# Editing a minibinder against a MaoC-like domain

The target was a bacterial MaoC-like domain-containing protein.

Target sequence: MNGQDAFRALPVGRCVTVRKTVGESDVYLFAGITGDLSPNHVDEEYMKTTTYGRRIAHGALLVGLMSHASTKVITDLPGTIVSYGYDRVRFPAACFIGDTVTVTYEITGRDEAAMKTFARVTCTTQRGDVVAAATHILKVVE

Starting binder sequence: SLLPGGEVSEIDVIYANTLLKRLRRVVRDIRSNPDPRRDAEVVREARHMLEEMRQFVRDGELPALTPAQQREHAALVAEIEAFLA

Here is the predicted structure of the unmutated complex.
């Protein structure tokens, strides 16, 4: 019953946004938590020598922002809804420290037999660049 | 995954369109600069974009663009190649 009510509340076209400026502290905390201390993320002098020119955020940090949007889309729904996975994760442009990321999470498909939804998820910066894109899958368990 | 394997996905289209948009911006910045070869940022971005576009083609991503977009991509890449020559 709760799962059926939750699933009905996730129709195609349901869309949420979240916004965050990715600061130096976010990148360094993520590096510290994960152990991903690649010079790409933490060494500004090294990055000046590359064609990127500046430090970039981890792609995986941006997937973490997608996770926030998925929580927002199910806020206050009953039952148990879990992140089932991400498909086709791509990073089409670099996200620089100081960029403001808007995550747009839109349900684009449903599998009623499996109780799954499929969402197009994009992270877009103030420059208009898509810095991450994926399909996100929610599963309504009960 | 429930997404088709091996076919051009919606995400692949977003990826390709984003790279084309970035390519257009690099060329615009070259065209609008009064002395682009002396602007280190313009030159750096042009070199970066050219390498990305060569990798994009090597990776087989071009079919995610429409035929008109593919022609545009080829013309813009040629313009960057001439600029960096």
């Amino acid at each position: 019953m709760n799962g059926q009510d939750a699933f009905r509340a996730l129709p195609v076209g349901r869309c949420v946004t979240v916004r965050k400026t990715v600061g130096e502290s976010d990148v360094y905390l993520f590096a510290g938590i994960t152990g991903d201390l690649s010079p790409n993320h933490v060494d500004e002098e090294y990055m000046k020598t590359t064609t990127y020119g500046r430090r970039i955020a981890h792609g995986a940090l941006l997937v973490g922002l997608m996770s926030h949007a998925s929580t927002k889309v199910i806020t206050d729904l009953p039952g148990t809804i879990v992140s089932y996975g991400y498909d086709r994760v791509r990073f089409p442009a670099a996200c620089f420290i100081g960029d403001t990321v808007t995550v747009t999470y839109e349900i684009t498909g449903r599998d009623e037999a499996a109780m799954k939804t499929f969402a197009r998820v994009t992270c877009t910066t103030q420059r208009g660049d898509v810095v991450a894109a994926a399909t996100h899958i929610l599963k309504v368990v009960e | 995954s429930l997404l088709p394997g091996g076919e051009v996905s919606e995400i692949d289209v977003i990826y390709a369109n984003t790279l084309l948009k970035r390519l257009r911006r690099v060329v615009r910045d070259i065209r609008s600069n009064p002395d682009p070869r002396r602007d280190a940022e313009v030159v750096r971005e042009a070199r970066h974009m050219l390498e990305e576009m060569r990798q994009f083609v090597r990776d087989g991503e071009l079919p995610a663009l429409t035929p008109a977009q593919q022609r545009e991509h080829a013309a813009l890449v040629a313009e960057i190649e001439a600029f960096l020559a």

All structures and binding effects were computed rather than measured, and they could be mistaken.

## Design 1

The starting binder, which served as the first reference, was edited from Ile14 to Glu, Leu19 to Tyr and Arg44 to Phe. Once these edits were introduced, it became a far weaker binder in the prediction.

Ile14 had rested against target Arg120 and Val130, and Leu19 against target Pro92, while Arg44 had hydrogen-bonded to the backbone of target Thr51 and Tyr52. Phenylalanine cannot supply those bonds, and glutamate puts charge into a nonpolar contact. Either may have mattered, but no reliable complex emerged.

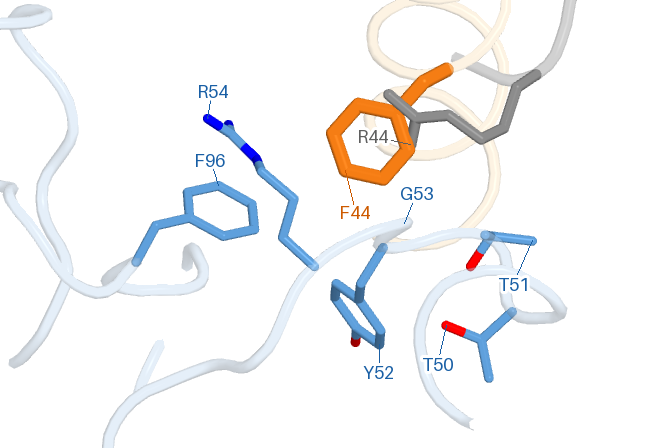
Binder Arg44 to Phe near target Thr51, Tyr52 and Gly53, with the old side chain gray, the new one orange and target residues blue. Here and below, any dashes link polar atoms that lie close in one sampled model; the text counts only contacts that most of the models share.

## Design 2

With binder Arg22 to Met and His48 to Leu, predicted binding weakened sharply.

Arg22 had hydrogen-bonded to the backbone of target Pro92 and leaned on Ala93, whereas methionine only grazed them. Leu48 still met target Thr51 but lacked histidine's hydrogen bond to it and the contact with Tyr52. Binder Arg44 also lost its hold on Thr51. Nonpolar side chains apparently could not stand in for this hydrogen bonding.

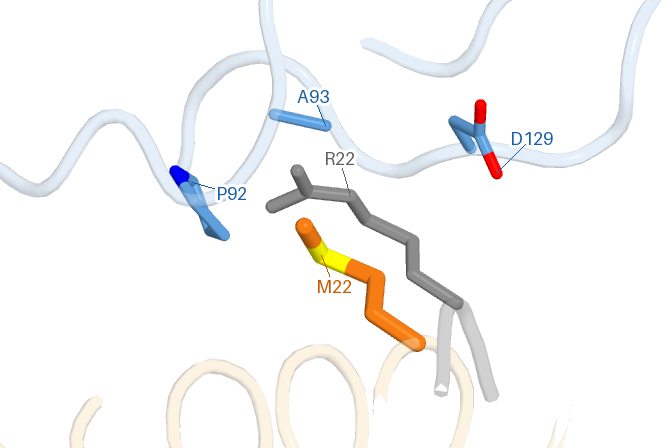
Binder Arg22 to Met beside target Pro92, Ala93 and Asp129.

## Design 3

Introducing binder Ser1 to Lys, Asp12 to Trp and Thr18 to Met gave a steep decline in predicted binding.

Ser1 had made no lasting contact, but Asp12 had formed salt bridges with target Arg88 and Arg90, and Thr18 had sat against target Pro92 and Val130. Lost charge pairing and added bulk were plausible causes, although the new side chains could not be placed with confidence.

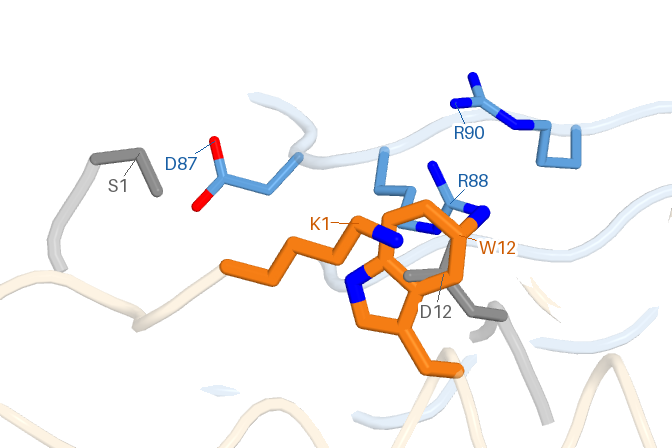
Binder Asp12 to Trp and Ser1 to Lys, with target Asp87, Arg88 and Arg90.

## Design 4

Carrying Ser9 to Leu, Ile11 to Val and Tyr15 to Lys, the binder was predicted to bind far worse than the reference.

Ser9 had only brushed target Arg88. Ile11 had nestled among target Arg88, Arg90, Ala133 and Ala134, and Tyr15 had lain against Arg90 and Pro92. The new binding geometry was uncertain, but valine would fill less space, and lysine would replace a broad ring with a positive charge beside an arginine.

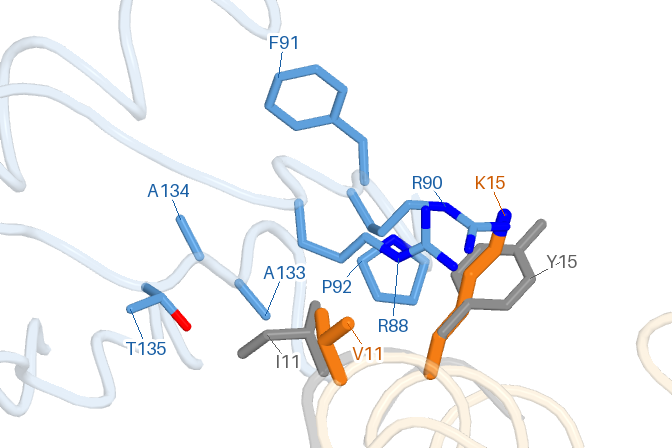
Binder Ile11 to Val and Tyr15 to Lys, overlaid on the reference pose, with target Arg88, Arg90, Pro92 and Ala133.

## Design 5

Once Leu3 to His and Arg22 to Tyr were introduced, the binder's modelled grip became much weaker.

His3 lost leucine's faint contact with target Arg88. Tyr22 touched target Ala93 and hydrogen-bonded to Asp129, but the bond to the Pro92 backbone disappeared, and binder Ile14 left target Val130. A new hydrogen bond evidently did not guarantee a better interface.

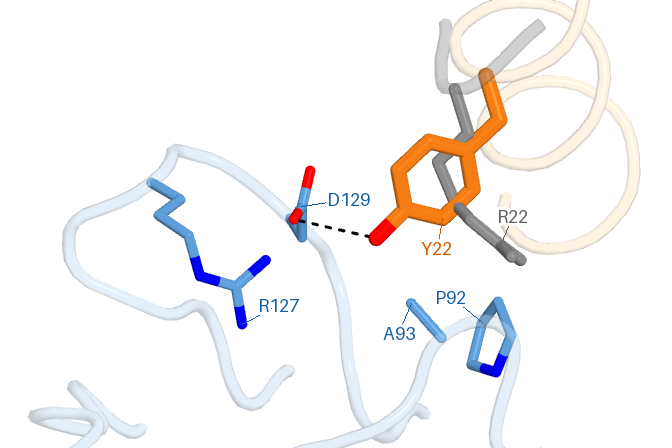
Binder Arg22 to Tyr near target Pro92, Ala93 and Asp129.

## Design 6

With binder Ile11 to Thr and His48 to Leu, computed binding weakened greatly.

Threonine put a smaller, polar group where isoleucine had met target Arg88, Arg90, Ala133 and Ala134. Leucine could not reproduce histidine's hydrogen bond to target Thr51. Separate patches were thus altered at once, and no dependable structure showed which suffered more.

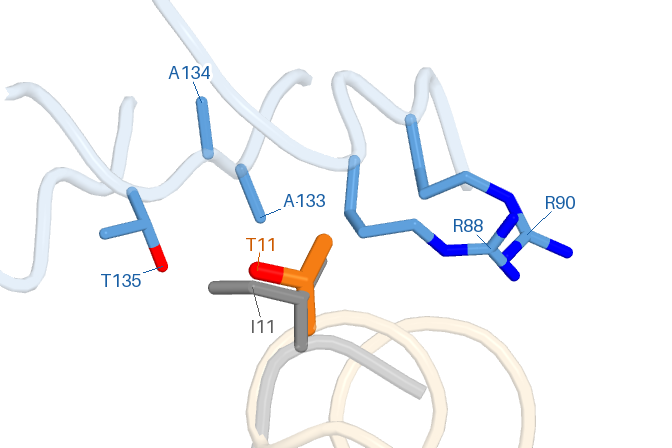
Binder Ile11 to Thr among target Arg88, Arg90, Ala133 and Ala134.

## Design 7

Introducing binder Ile11 to Thr and Arg25 to Lys brought a large decline in predicted binding.

Thr11 retained contact with target Arg88, Arg90 and Ala133 but no longer reached Ala134. Lys25, although still positive, did not keep the salt bridge to target Asp129, suggesting that arginine's reach and shape mattered as well as its charge. Binder Arg44 also lost its hydrogen bond to the backbone of target Thr51.

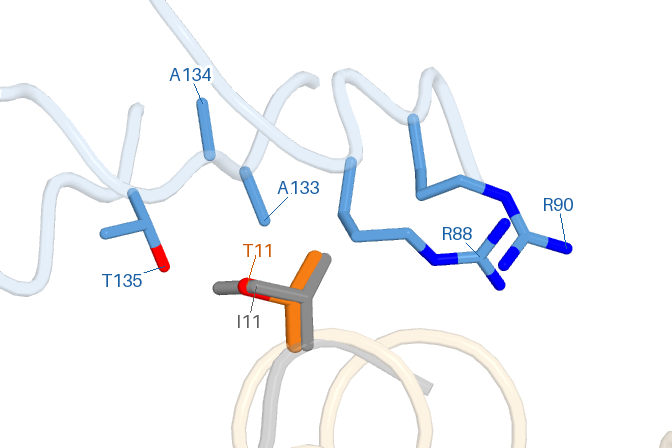
Binder Ile11 to Thr, with target Arg88, Arg90 and Ala133 through Thr135.

## Design 8

Carrying Asp12 to Val and His48 to Asn, the binder was expected to bind much worse than the reference.

Valine gave up the salt bridges to target Arg88 and Arg90. Asparagine, polar but shorter than histidine, only skimmed target Thr51, losing the hydrogen bond and the Tyr52 contact. Binder Leu19 also left target Pro92. Closer contact between binder Ser9 and target Arg88 apparently did not compensate.

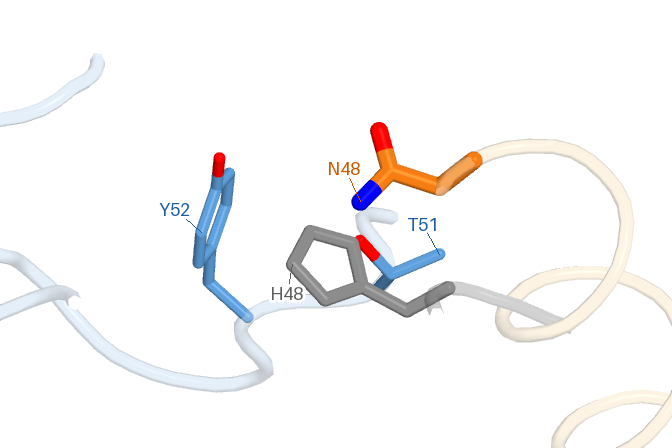
Binder His48 to Asn beside target Thr51 and Tyr52.

## Design 9

Once Leu19 to Ala and Arg25 to Pro were introduced, the design became a weaker binder in the model.

Binder Ala19 fell short of target Pro92, and Pro25 lost the salt bridge to target Asp129. Proline may also have distorted the first helix. On the second helix, Arg44 came away from target Thr51, and His48 stopped hydrogen-bonding to it.

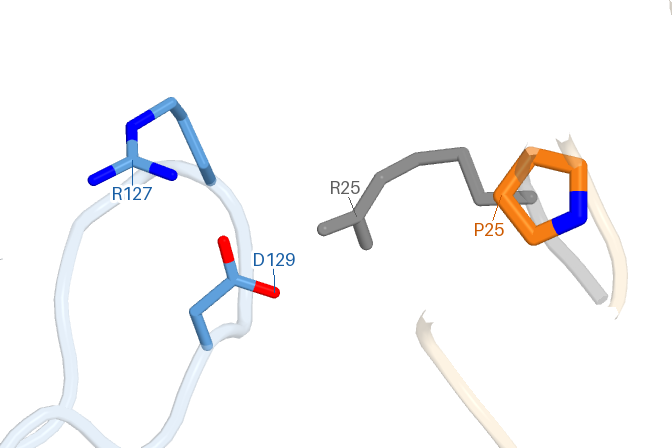
Binder Arg25 to Pro, with target Arg127 and Asp129.

## Design 10

With binder Ser1 to Gly, Thr18 to Ser and Val26 to Thr, predicted binding improved. This design became the reference, and all three edits were carried forward.

Position 1, previously unengaged, formed a backbone hydrogen bond to target Arg88, perhaps helped by glycine's flexibility. Ser18 preserved the contacts with target Pro92 and Val130, and position 26 stayed off the interface. Binder Arg22 gained contact with target Asp129. Less favorably, binder Ile14 left target Val130, and binder Arg25 approached the like-charged target Arg127. No single edit could be credited.

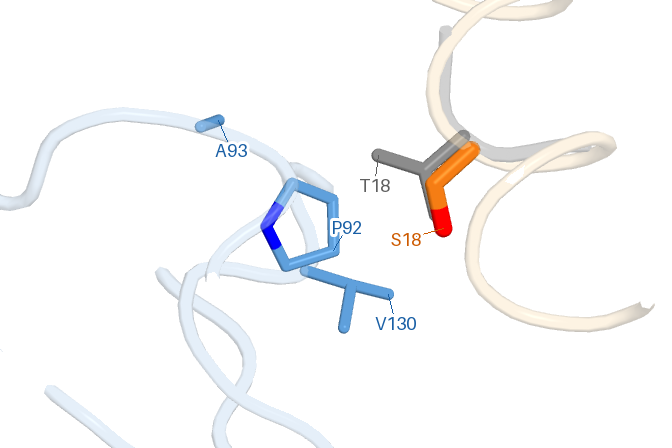
Binder Thr18 to Ser near target Pro92, Ala93 and Val130.

## Design 11

Introducing binder Leu2 to Val, Ile11 to Phe and His48 to Val produced a severe drop in predicted binding.

Leu2 had made only glancing contact with target Arg88, so the other edits were likelier causes. Phenylalanine may have been too bulky for isoleucine's niche beside target Ala133 and Ala134, and valine's side chain could not hydrogen-bond to target Thr51. The modelled complex was too uncertain to confirm either idea.

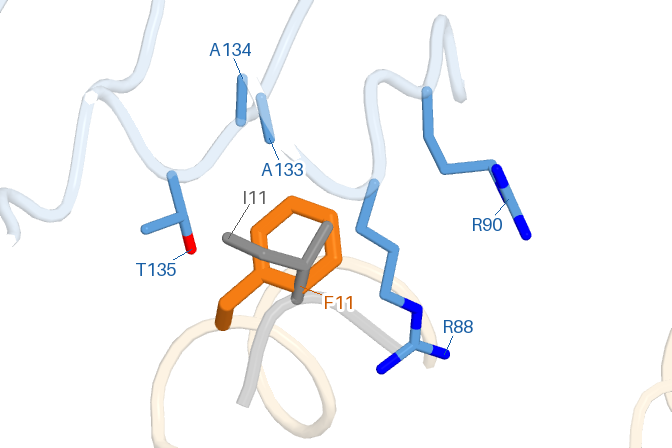
Binder Ile11 to Phe among target Arg88, Arg90, Ala133 and Ala134.

## Design 12

Carrying Tyr15 to Lys and Glu61 to Asp, the binder was computed to bind far worse than the reference.

Both original residues had engaged target Arg90, Tyr15 through packing and Glu61 through a salt bridge from a loop. Lysine might have repelled that arginine, while the shorter aspartate might have struggled to reach it. No trustworthy binding arrangement was obtained.

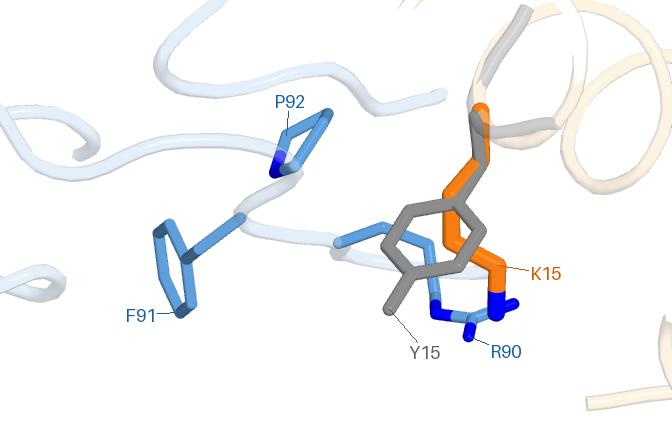
Binder Tyr15 to Lys, overlaid on the reference pose, with target Arg90, Phe91 and Pro92.

## Design 13

Once Ser18 to Glu, Arg44 to Thr and His48 to Thr were introduced, the binder's predicted hold became weaker.

Glu18 added a hydrogen bond to the backbone of target Val130 but brought negative charge close to Asp129, which gained a salt bridge with binder Lys21. Binder Arg22 lost contact with target Ala93 and Asp129. On the second helix, Thr44 no longer reached the target, and Thr48 touched target Thr51 without hydrogen-bonding. The losses seemingly outweighed the gains.

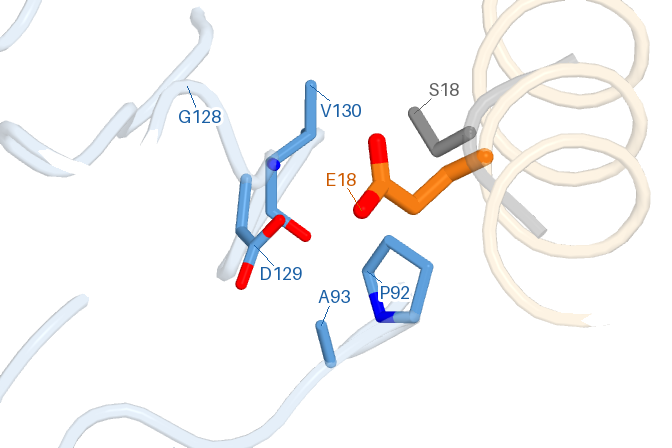
Binder Ser18 to Glu beside target Pro92, Asp129 and Val130.

## Design 14

With binder Glu7 to Lys and Met53 to Gly, predicted binding improved greatly. Both edits were kept, and this design became the reference.

Neither position 7, in a loop, nor position 53, in the second helix, made sustained contact with the target before or after. Binder Ile14 even lost contact with target Thr122, as did binder Ser18 with target Pro92. The contacts did not explain the gain, which might have arisen from altered charge or conformation within the binder.

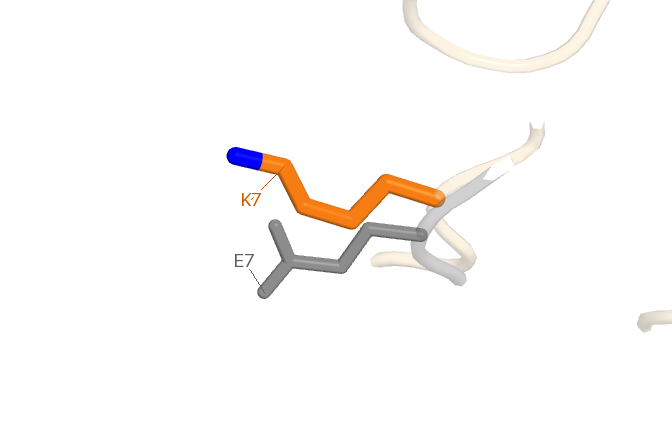
Binder Glu7 to Lys, with no target residue near enough to be drawn.

## Design 15

Introducing binder Leu3 to Phe and Arg47 to Glu led to a decline in predicted binding.

Phe3 lay against target Arg88 as leucine had, and position 47 remained at the fringe of target Thr51. Binder Arg44 gained contact with target Gly53. These contacts offered no clear explanation, and the effect of the larger ring could not be separated from that of the charge reversal.

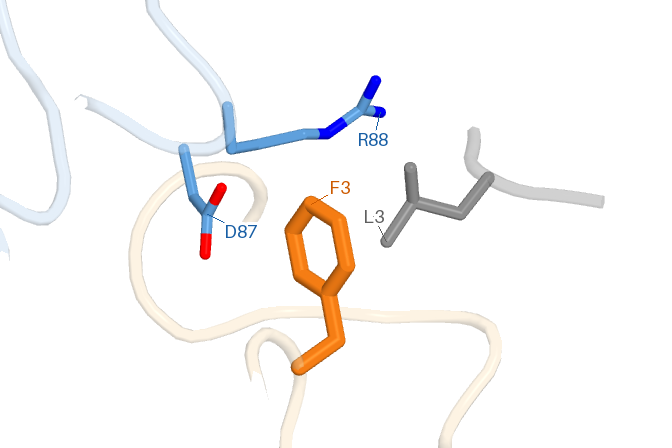
Binder Leu3 to Phe near target Asp87 and Arg88, with the old binder overlaid on the new pose.

## Design 16

Carrying Val57 to Ala, Leu62 to Glu and Ala64 to Arg, the binder was predicted to bind worse than the reference.

None of the original residues had steadily engaged the target, but Arg64 placed a positive charge near target Arg88. Binder Gly1 and Leu3 lost their contacts with that arginine, and binder Asp12 lost its salt bridge to target Arg90. Repulsion was one plausible cause, and poorer packing within the binder was another.

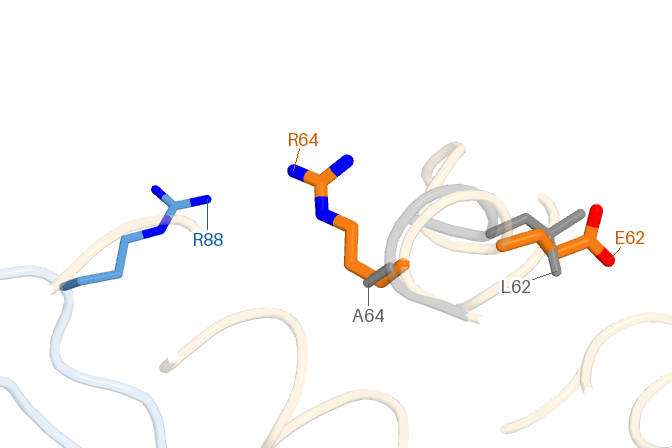
Binder Ala64 to Arg and Leu62 to Glu, with target Arg88.

## Design 17

Once Glu10 to Leu and Arg22 to Ser were introduced, the design became a much weaker binder in the prediction.

Binder Leu10 still rested on target Arg120 but could not form glutamate's salt bridge. Binder Ser22 lost the hydrogen bond to the target Pro92 backbone and the Ala93 contact, and scarcely reached Asp129. Renewed contact between binder Ile14 and target Thr122 apparently could not offset these losses.

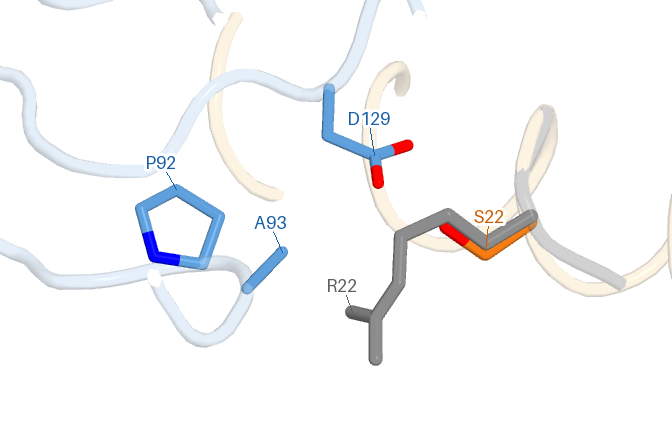
Binder Arg22 to Ser near target Pro92, Ala93 and Asp129.

## What the target wants from a binder

Design 14 was the best overall, with predicted binding far better than that of the start. It carried Ser1 to Gly, Glu7 to Lys, Thr18 to Ser, Val26 to Thr and Met53 to Gly.

Final binder sequence: GLLPGGKVSEIDVIYANSLLKRLRRTVRDIRSNPDPRRDAEVVREARHMLEEGRQFVRDGELPALTPAQQREHAALVAEIEAFLA

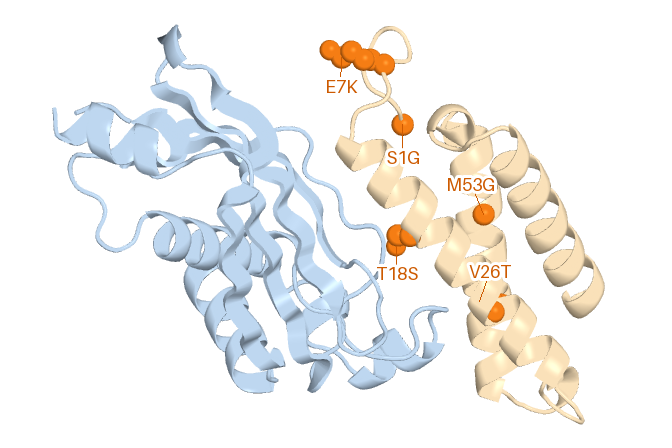
The final complex, with the target pale blue, the binder pale orange and side chains that differ from the start shown as orange spheres.

Because edits always came in groups, the preferences of individual positions remained inferences. On the binder's first helix, the predictions favored a largely nonpolar center: Ile11 among target Arg88, Arg90, Ala133 and Ala134, Ile14 against target Arg120, and aromatic Tyr15 across target Arg90 and Pro92. A small side chain at position 18 suited the surface at target Val130.

Around this center, they favored complementary charges and hydrogen bond donors with enough reach. Acidic binder Glu10 paired with target Arg120, Asp12 with target Arg88 and Arg90, and Glu61 with target Arg90, while binder Arg25 paired with target Asp129. Binder Lys21, Arg22 and Arg44 bonded to the backbone of target loops, and His48 to target Thr51.

The predictions disfavored designs that resized Ile11, put lysine at position 15, removed the salt bridges, replaced Arg22, Arg44 or His48, or added positive charge beside target Arg88. They favored keeping this interface intact, together with the Lys7 and Gly53 pair that lay outside it.